# Recognition of an HD domain-containing protein by a minibinder

The target is an HD domain-containing protein, of which the sequence here may represent a single domain.

Target sequence: MGYDSTNDTNEHRKQVNKLLCDVRLDLRKRGVYHDLSKLGEPEKEIFDIVTPKLKALTYGSEEYRESLKEMGKALEHHYMKNRHHPEHFKNGIDDMSLLDVVEMLADWKAATLRHADGDIIKSLDINRKRFGISNQFYKILLNTINALGWR

Its binding site is largely helical, with aromatic and aliphatic side chains alongside charged groups and loops. The binder is a helical miniprotein of 91 residues.

Starting binder: ESEESKSYIRVVENDKLLSEDDKKELIQFIRDYEDKGFDVQSPEFIEEFMKYAEKLLKTSPAGYSKKEIQEILNSLAANMKKTFIMNYLQS

Modelled complex:
Amino acid sequence: MGYDSTNDTNEHRKQVNKLLCDVRLDLRKRGVYHDLSKLGEPEKEIFDIVTPKLKALTYGSEEYRESLKEMGKALEHHYMKNRHHPEHFKNGIDDMSLLDVVEMLADWKAATLRHADGDIIKSLDINRKRFGISNQFYKILLNTINALGWR
Amino acid sequence: ESEESKSYIRVVENDKLLSEDDKKELIQFIRDYEDKGFDVQSPEFIEEFMKYAEKLLKTSPAGYSKKEIQEILNSLAANMKKTFIMNYLQS
Repeated sequence: MGYDSTNDTNEHRKQVNKLLCDVRLDLRKRGVYHDLSKLGEPEKEIFDIVTPKLKALTYGSEEYRESLKEMGKALEHHYMKNRHHPEHFKNGIDDMSLLDVVEMLADWKAATLRHADGDIIKSLDINRKRFGISNQFYKILLNTINALGWR
Repeated sequence: ESEESKSYIRVVENDKLLSEDDKKELIQFIRDYEDKGFDVQSPEFIEEFMKYAEKLLKTSPAGYSKKEIQEILNSLAANMKKTFIMNYLQS
């Protein structure tokens, strides 16, 4: 009986699938824990206090300035706790894992679903400017968006 | 325009006291800020926007009264803050 490459090929395919399972598990955990910091302190407390007080504050008042300062603290905490934002890292996108990047893209896409005219390509183009995304990485992100049908 | 900047632009578009020319100026400020790579979803943006709006209204050919200027600034400040909060919670 001659050599049949099927078994060696299938052993390799099984090993690749096992490694891809690590990626799937990570993405599942990210979905469970995404933005949980918004449900904890201090982020939740700050916005629970500020959001119901939508009555007009006098521009230039101390209370208005304090509300902006508190909103800034919430945002800083959010970046500190959430790796899907380049602001979390000292070197921005360069410090992100590819898994962090996938979560970031999903976050951008989710924001576009809020509006009928949402456009993930416009989000990509603006964030390219904000974060200095290289030509090569931009193309990878665009190809990923297209492959997922998120356009 | 990002989804966030669209929301801030609508605040300007929906203001009832601003002249059309002043709306155009304020909307262009928002677009320029974002086109330079700055983040409109920040307290710093709101502060810079309100400083620009105050200067614009005080020198505007529309001839706003002091009362109208205060009313417009109060409305813009409140609505910009509301928009920040809603963008934050939904993104």

The binder's fourth helix runs from the target loop bearing Thr58 and Tyr59, across target Met71, Phe47 and Leu75, to target Lys38. Its third helix rests on target Leu68, while earlier segments meet charged target residues such as Asp117, Lys129 and Arg130.

All structures, and all verdicts on whether binding rises, falls or holds, are computed rather than measured. Each step edits the template, meaning the best design so far.

## The end of the fourth helix

The first step combines Glu54Lys in the third helix with Ile85Ser in the fourth, and is predicted to leave binding about the same. Binder residue 54 gives up its hydrogen bond to target Tyr59. Ser85 still touches target Phe47, and replaces the isoleucine's packing against target Thr51 with a hydrogen bond. The effects may be small or may offset each other, and neither edit is kept.

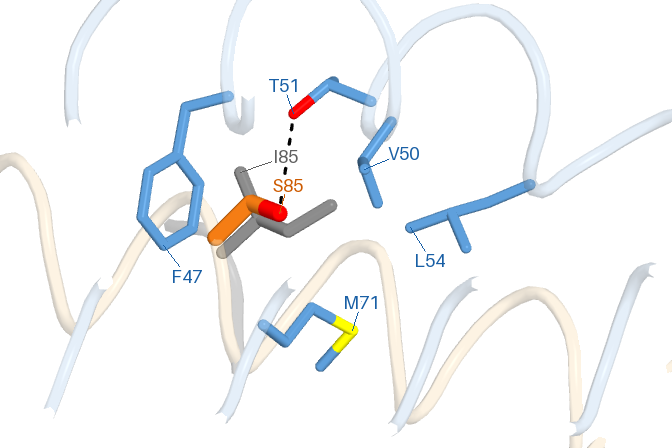
Binder edit Ile85Ser, with the old side chain gray, the new one orange, and target residues including Phe47 and Thr51 blue. Only one of the repeated predictions is pictured each time, with dashes for its possible hydrogen bonds; the text counts only contacts that most of the models share.

Glu47Asp and Tyr88Phe, in the same two helices, are together predicted to strengthen binding. The shorter Asp47 still lies against target Leu68. Phe88 retains the tyrosine's packing among target Lys38, Phe47, Leu75 and His78, but has no hydroxyl to bond with target Glu43. That bond may not repay the cost of stripping water from the hydroxyl, although this step cannot separate the edits. Both enter the template.

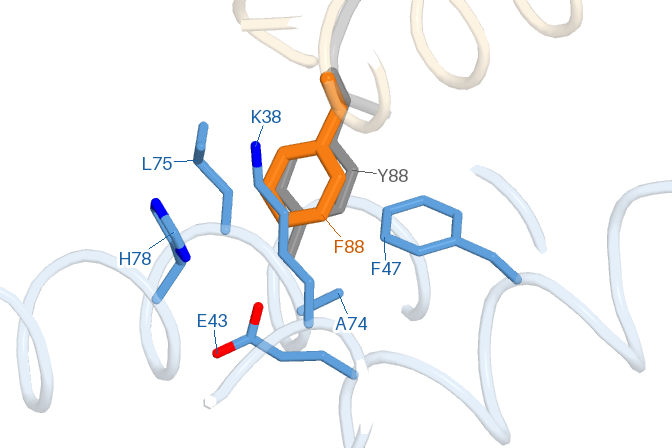
Binder edit Tyr88Phe among target Lys38, Glu43, Phe47, Leu75 and His78.

At the same positions, Asp47Ile with Phe88Asp is predicted to weaken binding greatly. The binder can no longer be placed reliably on the target, so there are no new contacts to read. Putting a small carboxylate where a ring sat among hydrophobic groups is a plausible cause, but Ile47 may contribute. The template stands.

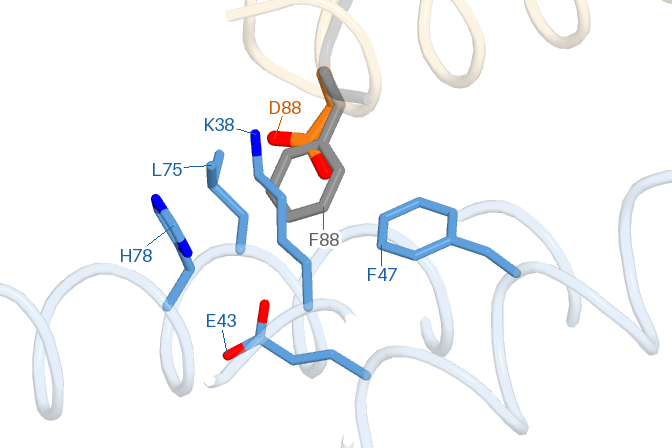
Binder edit Phe88Asp, shown with target Lys38, Glu43, Phe47, Leu75 and His78.

Phe88Leu, made alone, weakens predicted binding. Leucine keeps the backbone hydrogen bond to target Lys38 and reaches target Phe47 and His78, but loses the ring's packing against Lys38 and Leu75. Although binder Leu89 picks up contacts nearby, the smaller side chain appears to underfill the pocket. Phe88 stays.

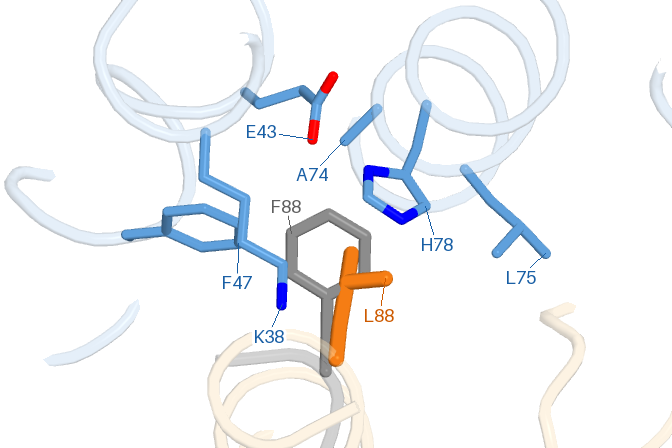
Binder edit Phe88Leu beside target Lys38, Phe47, Leu75 and His78.

The next step pairs Ile46Leu in the third helix with Ile85Lys, and is predicted to weaken binding. Leu46 meets target Leu68 as isoleucine does. Lys85 preserves packing on target Phe47 and Thr51 and adds hydrogen bonds to both, yet contacts elsewhere lapse, including that of binder Phe84 with target Leu75. A charge beside this hydrophobic patch may be costly, though either edit could be responsible. Both are dropped.

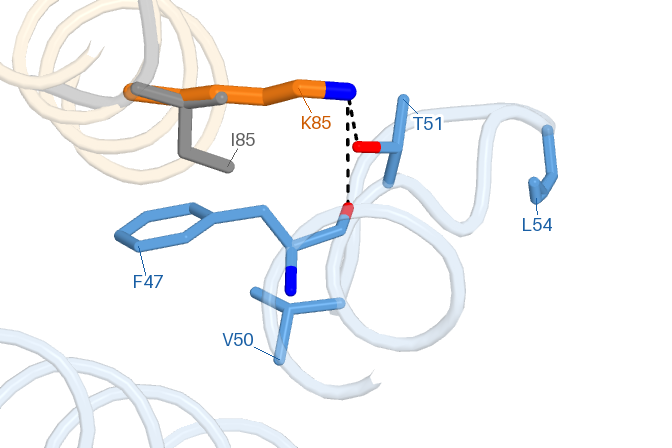
Binder edit Ile85Lys near target Phe47, Val50, Thr51 and Leu54.

## Along the target's Tyr59 loop

Asn74Ile, earlier in the fourth helix, is predicted to weaken binding sharply. Asn74 nestles against target Thr58 and hydrogen-bonds to the backbone of target Tyr59. Isoleucine has no polar side-chain group to offer that backbone, and only grazes target Leu57 and Tyr59. The edit is set aside.

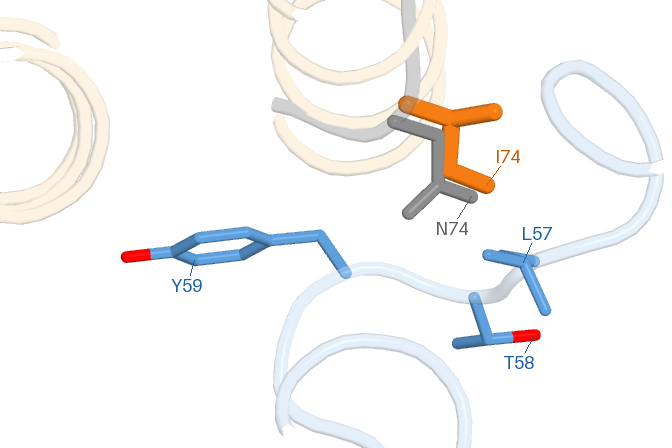
Binder edit Asn74Ile at target Leu57, Thr58 and Tyr59.

With Asn74Leu, predicted binding is again much weaker than the template's. Leucine branches farther from the backbone than isoleucine, but it too merely skims the target loop. That both shapes fare badly suggests the amide's hydrogen bond and close fit are what matter. Asn74 remains.

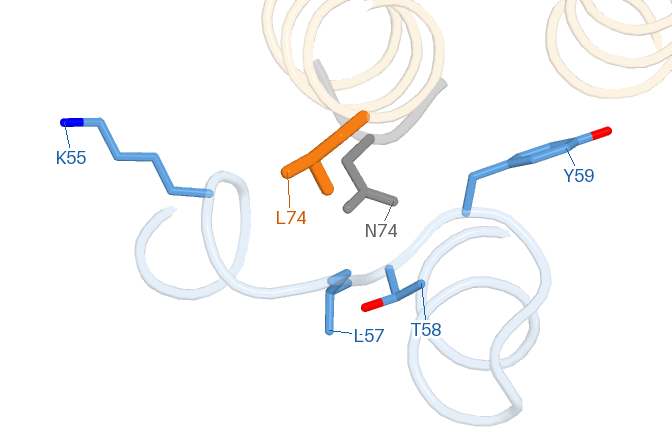
Binder edit Asn74Leu at target Lys55, Leu57, Thr58 and Tyr59.

## The charged margins

Gly37His, in the loop after the second helix, makes little difference to predicted binding. Glycine only brushes target Lys129 and Arg130, and histidine finds no lasting partner. Elsewhere, binder Arg10 gains a salt bridge to target Asp117 while binder Asp35 loses its bridge to target Lys129, perhaps an even trade. The template keeps glycine.

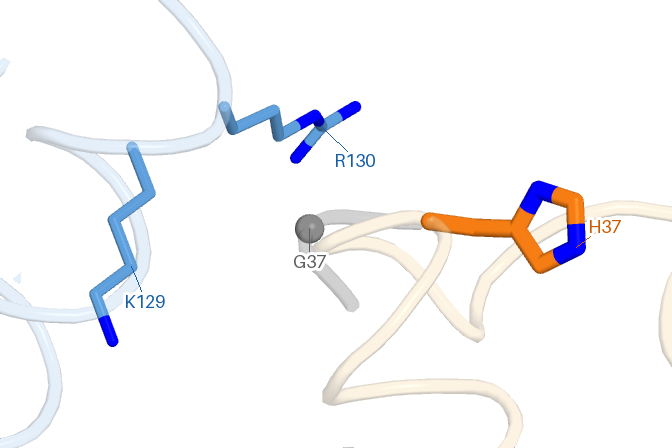
Binder edit Gly37His, shown with target Lys129 and Arg130.

Gln90Met, near the binder's C terminus, is predicted to strengthen binding. Glutamine both hydrogen-bonds to target Arg114 and leans against it, whereas methionine keeps only the packing. Arginine's methylenes and flat guanidinium face can accommodate a nonpolar neighbour, which may explain the gain. Binder Ala78 and Lys81 also come into contact with target Leu57. Met90 joins the template.

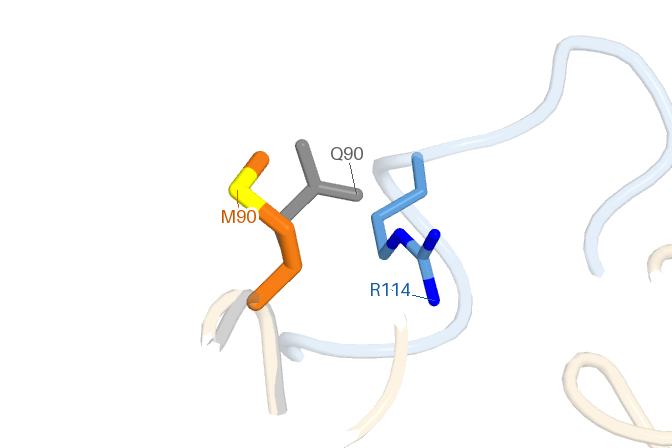
Binder edit Gln90Met beside target Arg114.

## The target-facing side of the fourth helix

Together, Phe88Arg and Leu89Phe are predicted to weaken binding severely. Arg88 hydrogen-bonds to target Tyr79, but gives up target Phe47 and His78 and brings its positive charge near target Arg130. Phe89 settles against target Lys38, Glu43 and Ala74, where leucine made scant contact. Lost ring packing and charge repulsion probably outweigh these additions, though the edits are not tested separately. Neither is retained.

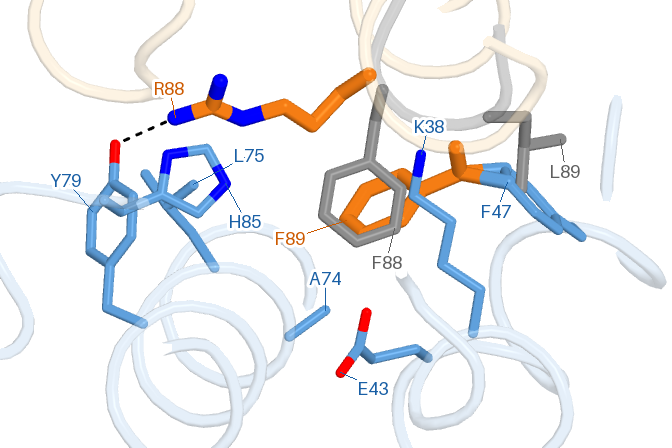
Binder edits Phe88Arg and Leu89Phe with target Lys38, Glu43, Phe47, Ala74, Leu75 and Tyr79.

Phe88Tyr restores the starting residue and is predicted to weaken binding. The ring has the same packing partners and the hydrogen bond to target Glu43 returns, while binder Ala78 and Lys81 lose touch with target Leu57. This step isolates the hydroxyl, supporting the idea that it costs more here than its bond returns. The template keeps phenylalanine.

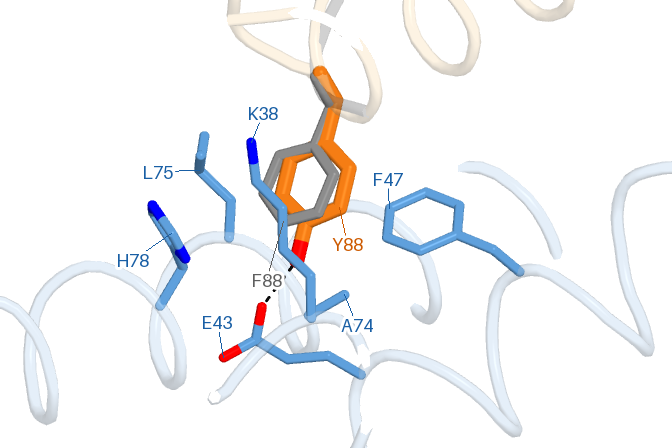
Binder edit Phe88Tyr among target Lys38, Glu43, Phe47, Leu75 and His78.

For Lys81Met, midway along the helix, the prediction is stronger binding. Lysine threads among target Leu54, Leu57, Tyr64, Leu68 and Met71, hydrogen-bonding to target Ser67 and the Tyr64 backbone. Methionine forgoes those bonds but packs against all of these residues. It probably suits the greasy surroundings because it offers similar reach without a charge to bury. Met81 is carried forward.

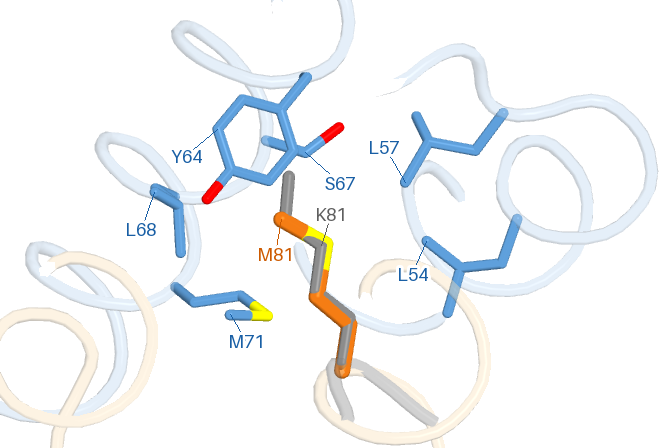
Binder edit Lys81Met among target Leu54, Leu57, Tyr64, Ser67, Leu68 and Met71.

## Rim and pocket positions

Asp35Gln, in the second helix, is predicted to leave binding essentially unchanged. The aspartate's salt bridge to target Lys129 gives way to a glancing contact. That ion pair seems to add little, as is common where water competes for both charges. The edit is not adopted.

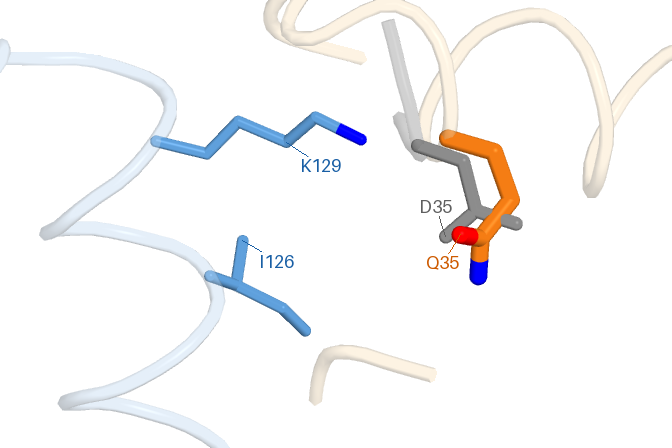
Binder edit Asp35Gln near target Ile126 and Lys129.

Combining Pro43Val in the third helix with Phe88Trp weakens predicted binding. Val43 keeps the proline's contacts with target Leu68 and Met71 but not with Gly72. Trp88 retains the phenylalanine's partners and also reaches target Glu43. The contacts do not settle the cause: the indole may be too bulky, or the proline may help shape its helix. The template is unchanged.

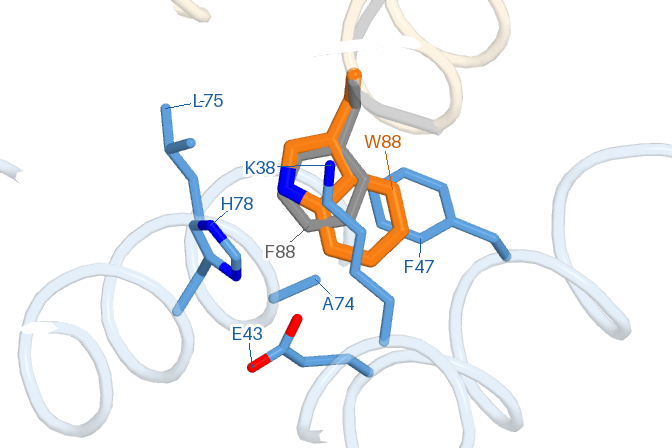
Binder edit Phe88Trp among target Lys38, Glu43, Phe47, Leu75 and His78.

With Arg10Lys in the first helix and Ala78Val in the fourth, predicted binding holds about level. Arg10 has only a faint contact with target His115, and Lys10 has no steady partner. Val78 rests on target Leu54, which alanine hardly reaches, but the pair brings no evident gain. Neither edit is kept.

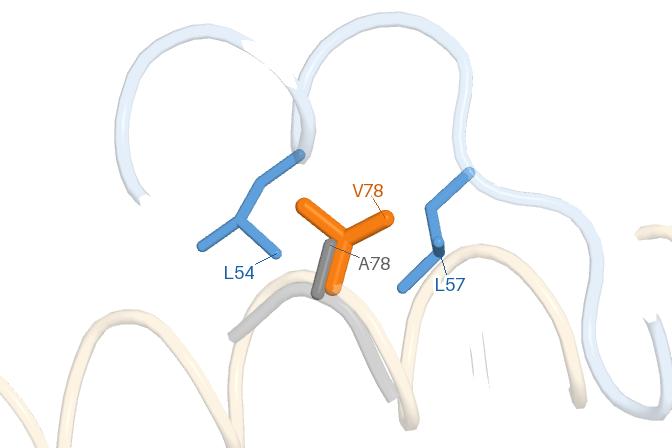
Binder edit Ala78Val beside target Leu54 and Leu57.

## The interface as a whole

The best design carries Glu47Asp, Lys81Met, Tyr88Phe and Gln90Met. It is predicted to bind far more strongly than the starting binder, and its interface is modelled with confidence.

Final binder: ESEESKSYIRVVENDKLLSEDDKKELIQFIRDYEDKGFDVQSPEFIDEFMKYAEKLLKTSPAGYSKKEIQEILNSLAANMMKTFIMNFLMS

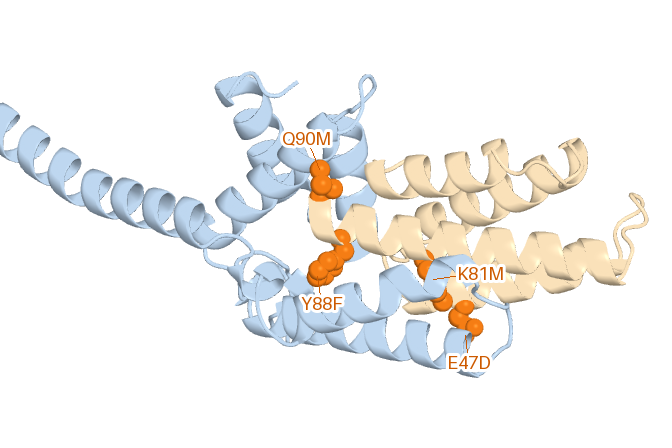
The whole final complex, with the target pale blue, the binder pale orange, and side chains that differ from the start as orange spheres.

The predictions favor a binder whose fourth helix carries the interface with mostly uncharged, well-fitted side chains. They favor methionine at binder position 81, among the target's leucines and Met71, and methionine at 90, against target Arg114. At binder position 88 they favor phenylalanine over leucine or tyrosine. Designs with aspartate, arginine or tryptophan there also fare worse, though each carries a second edit.

The polar residue to preserve is binder Asn74, which bonds to the backbone of target Tyr59; branched hydrophobic replacements are best avoided. Binder Phe84 and the third helix supply further packing in the models, though their individual contributions are untested. Binder position 85 appears to tolerate serine, while lysine is suspect, both on the evidence of paired edits.

Edits at binder positions 10, 35, 37 and 78 leave predicted binding much as it is. Extra hydrogen bonds are no guarantee of improvement: where this target offers a hydrophobic surface, the predictions generally favor a nonpolar side chain of matching size.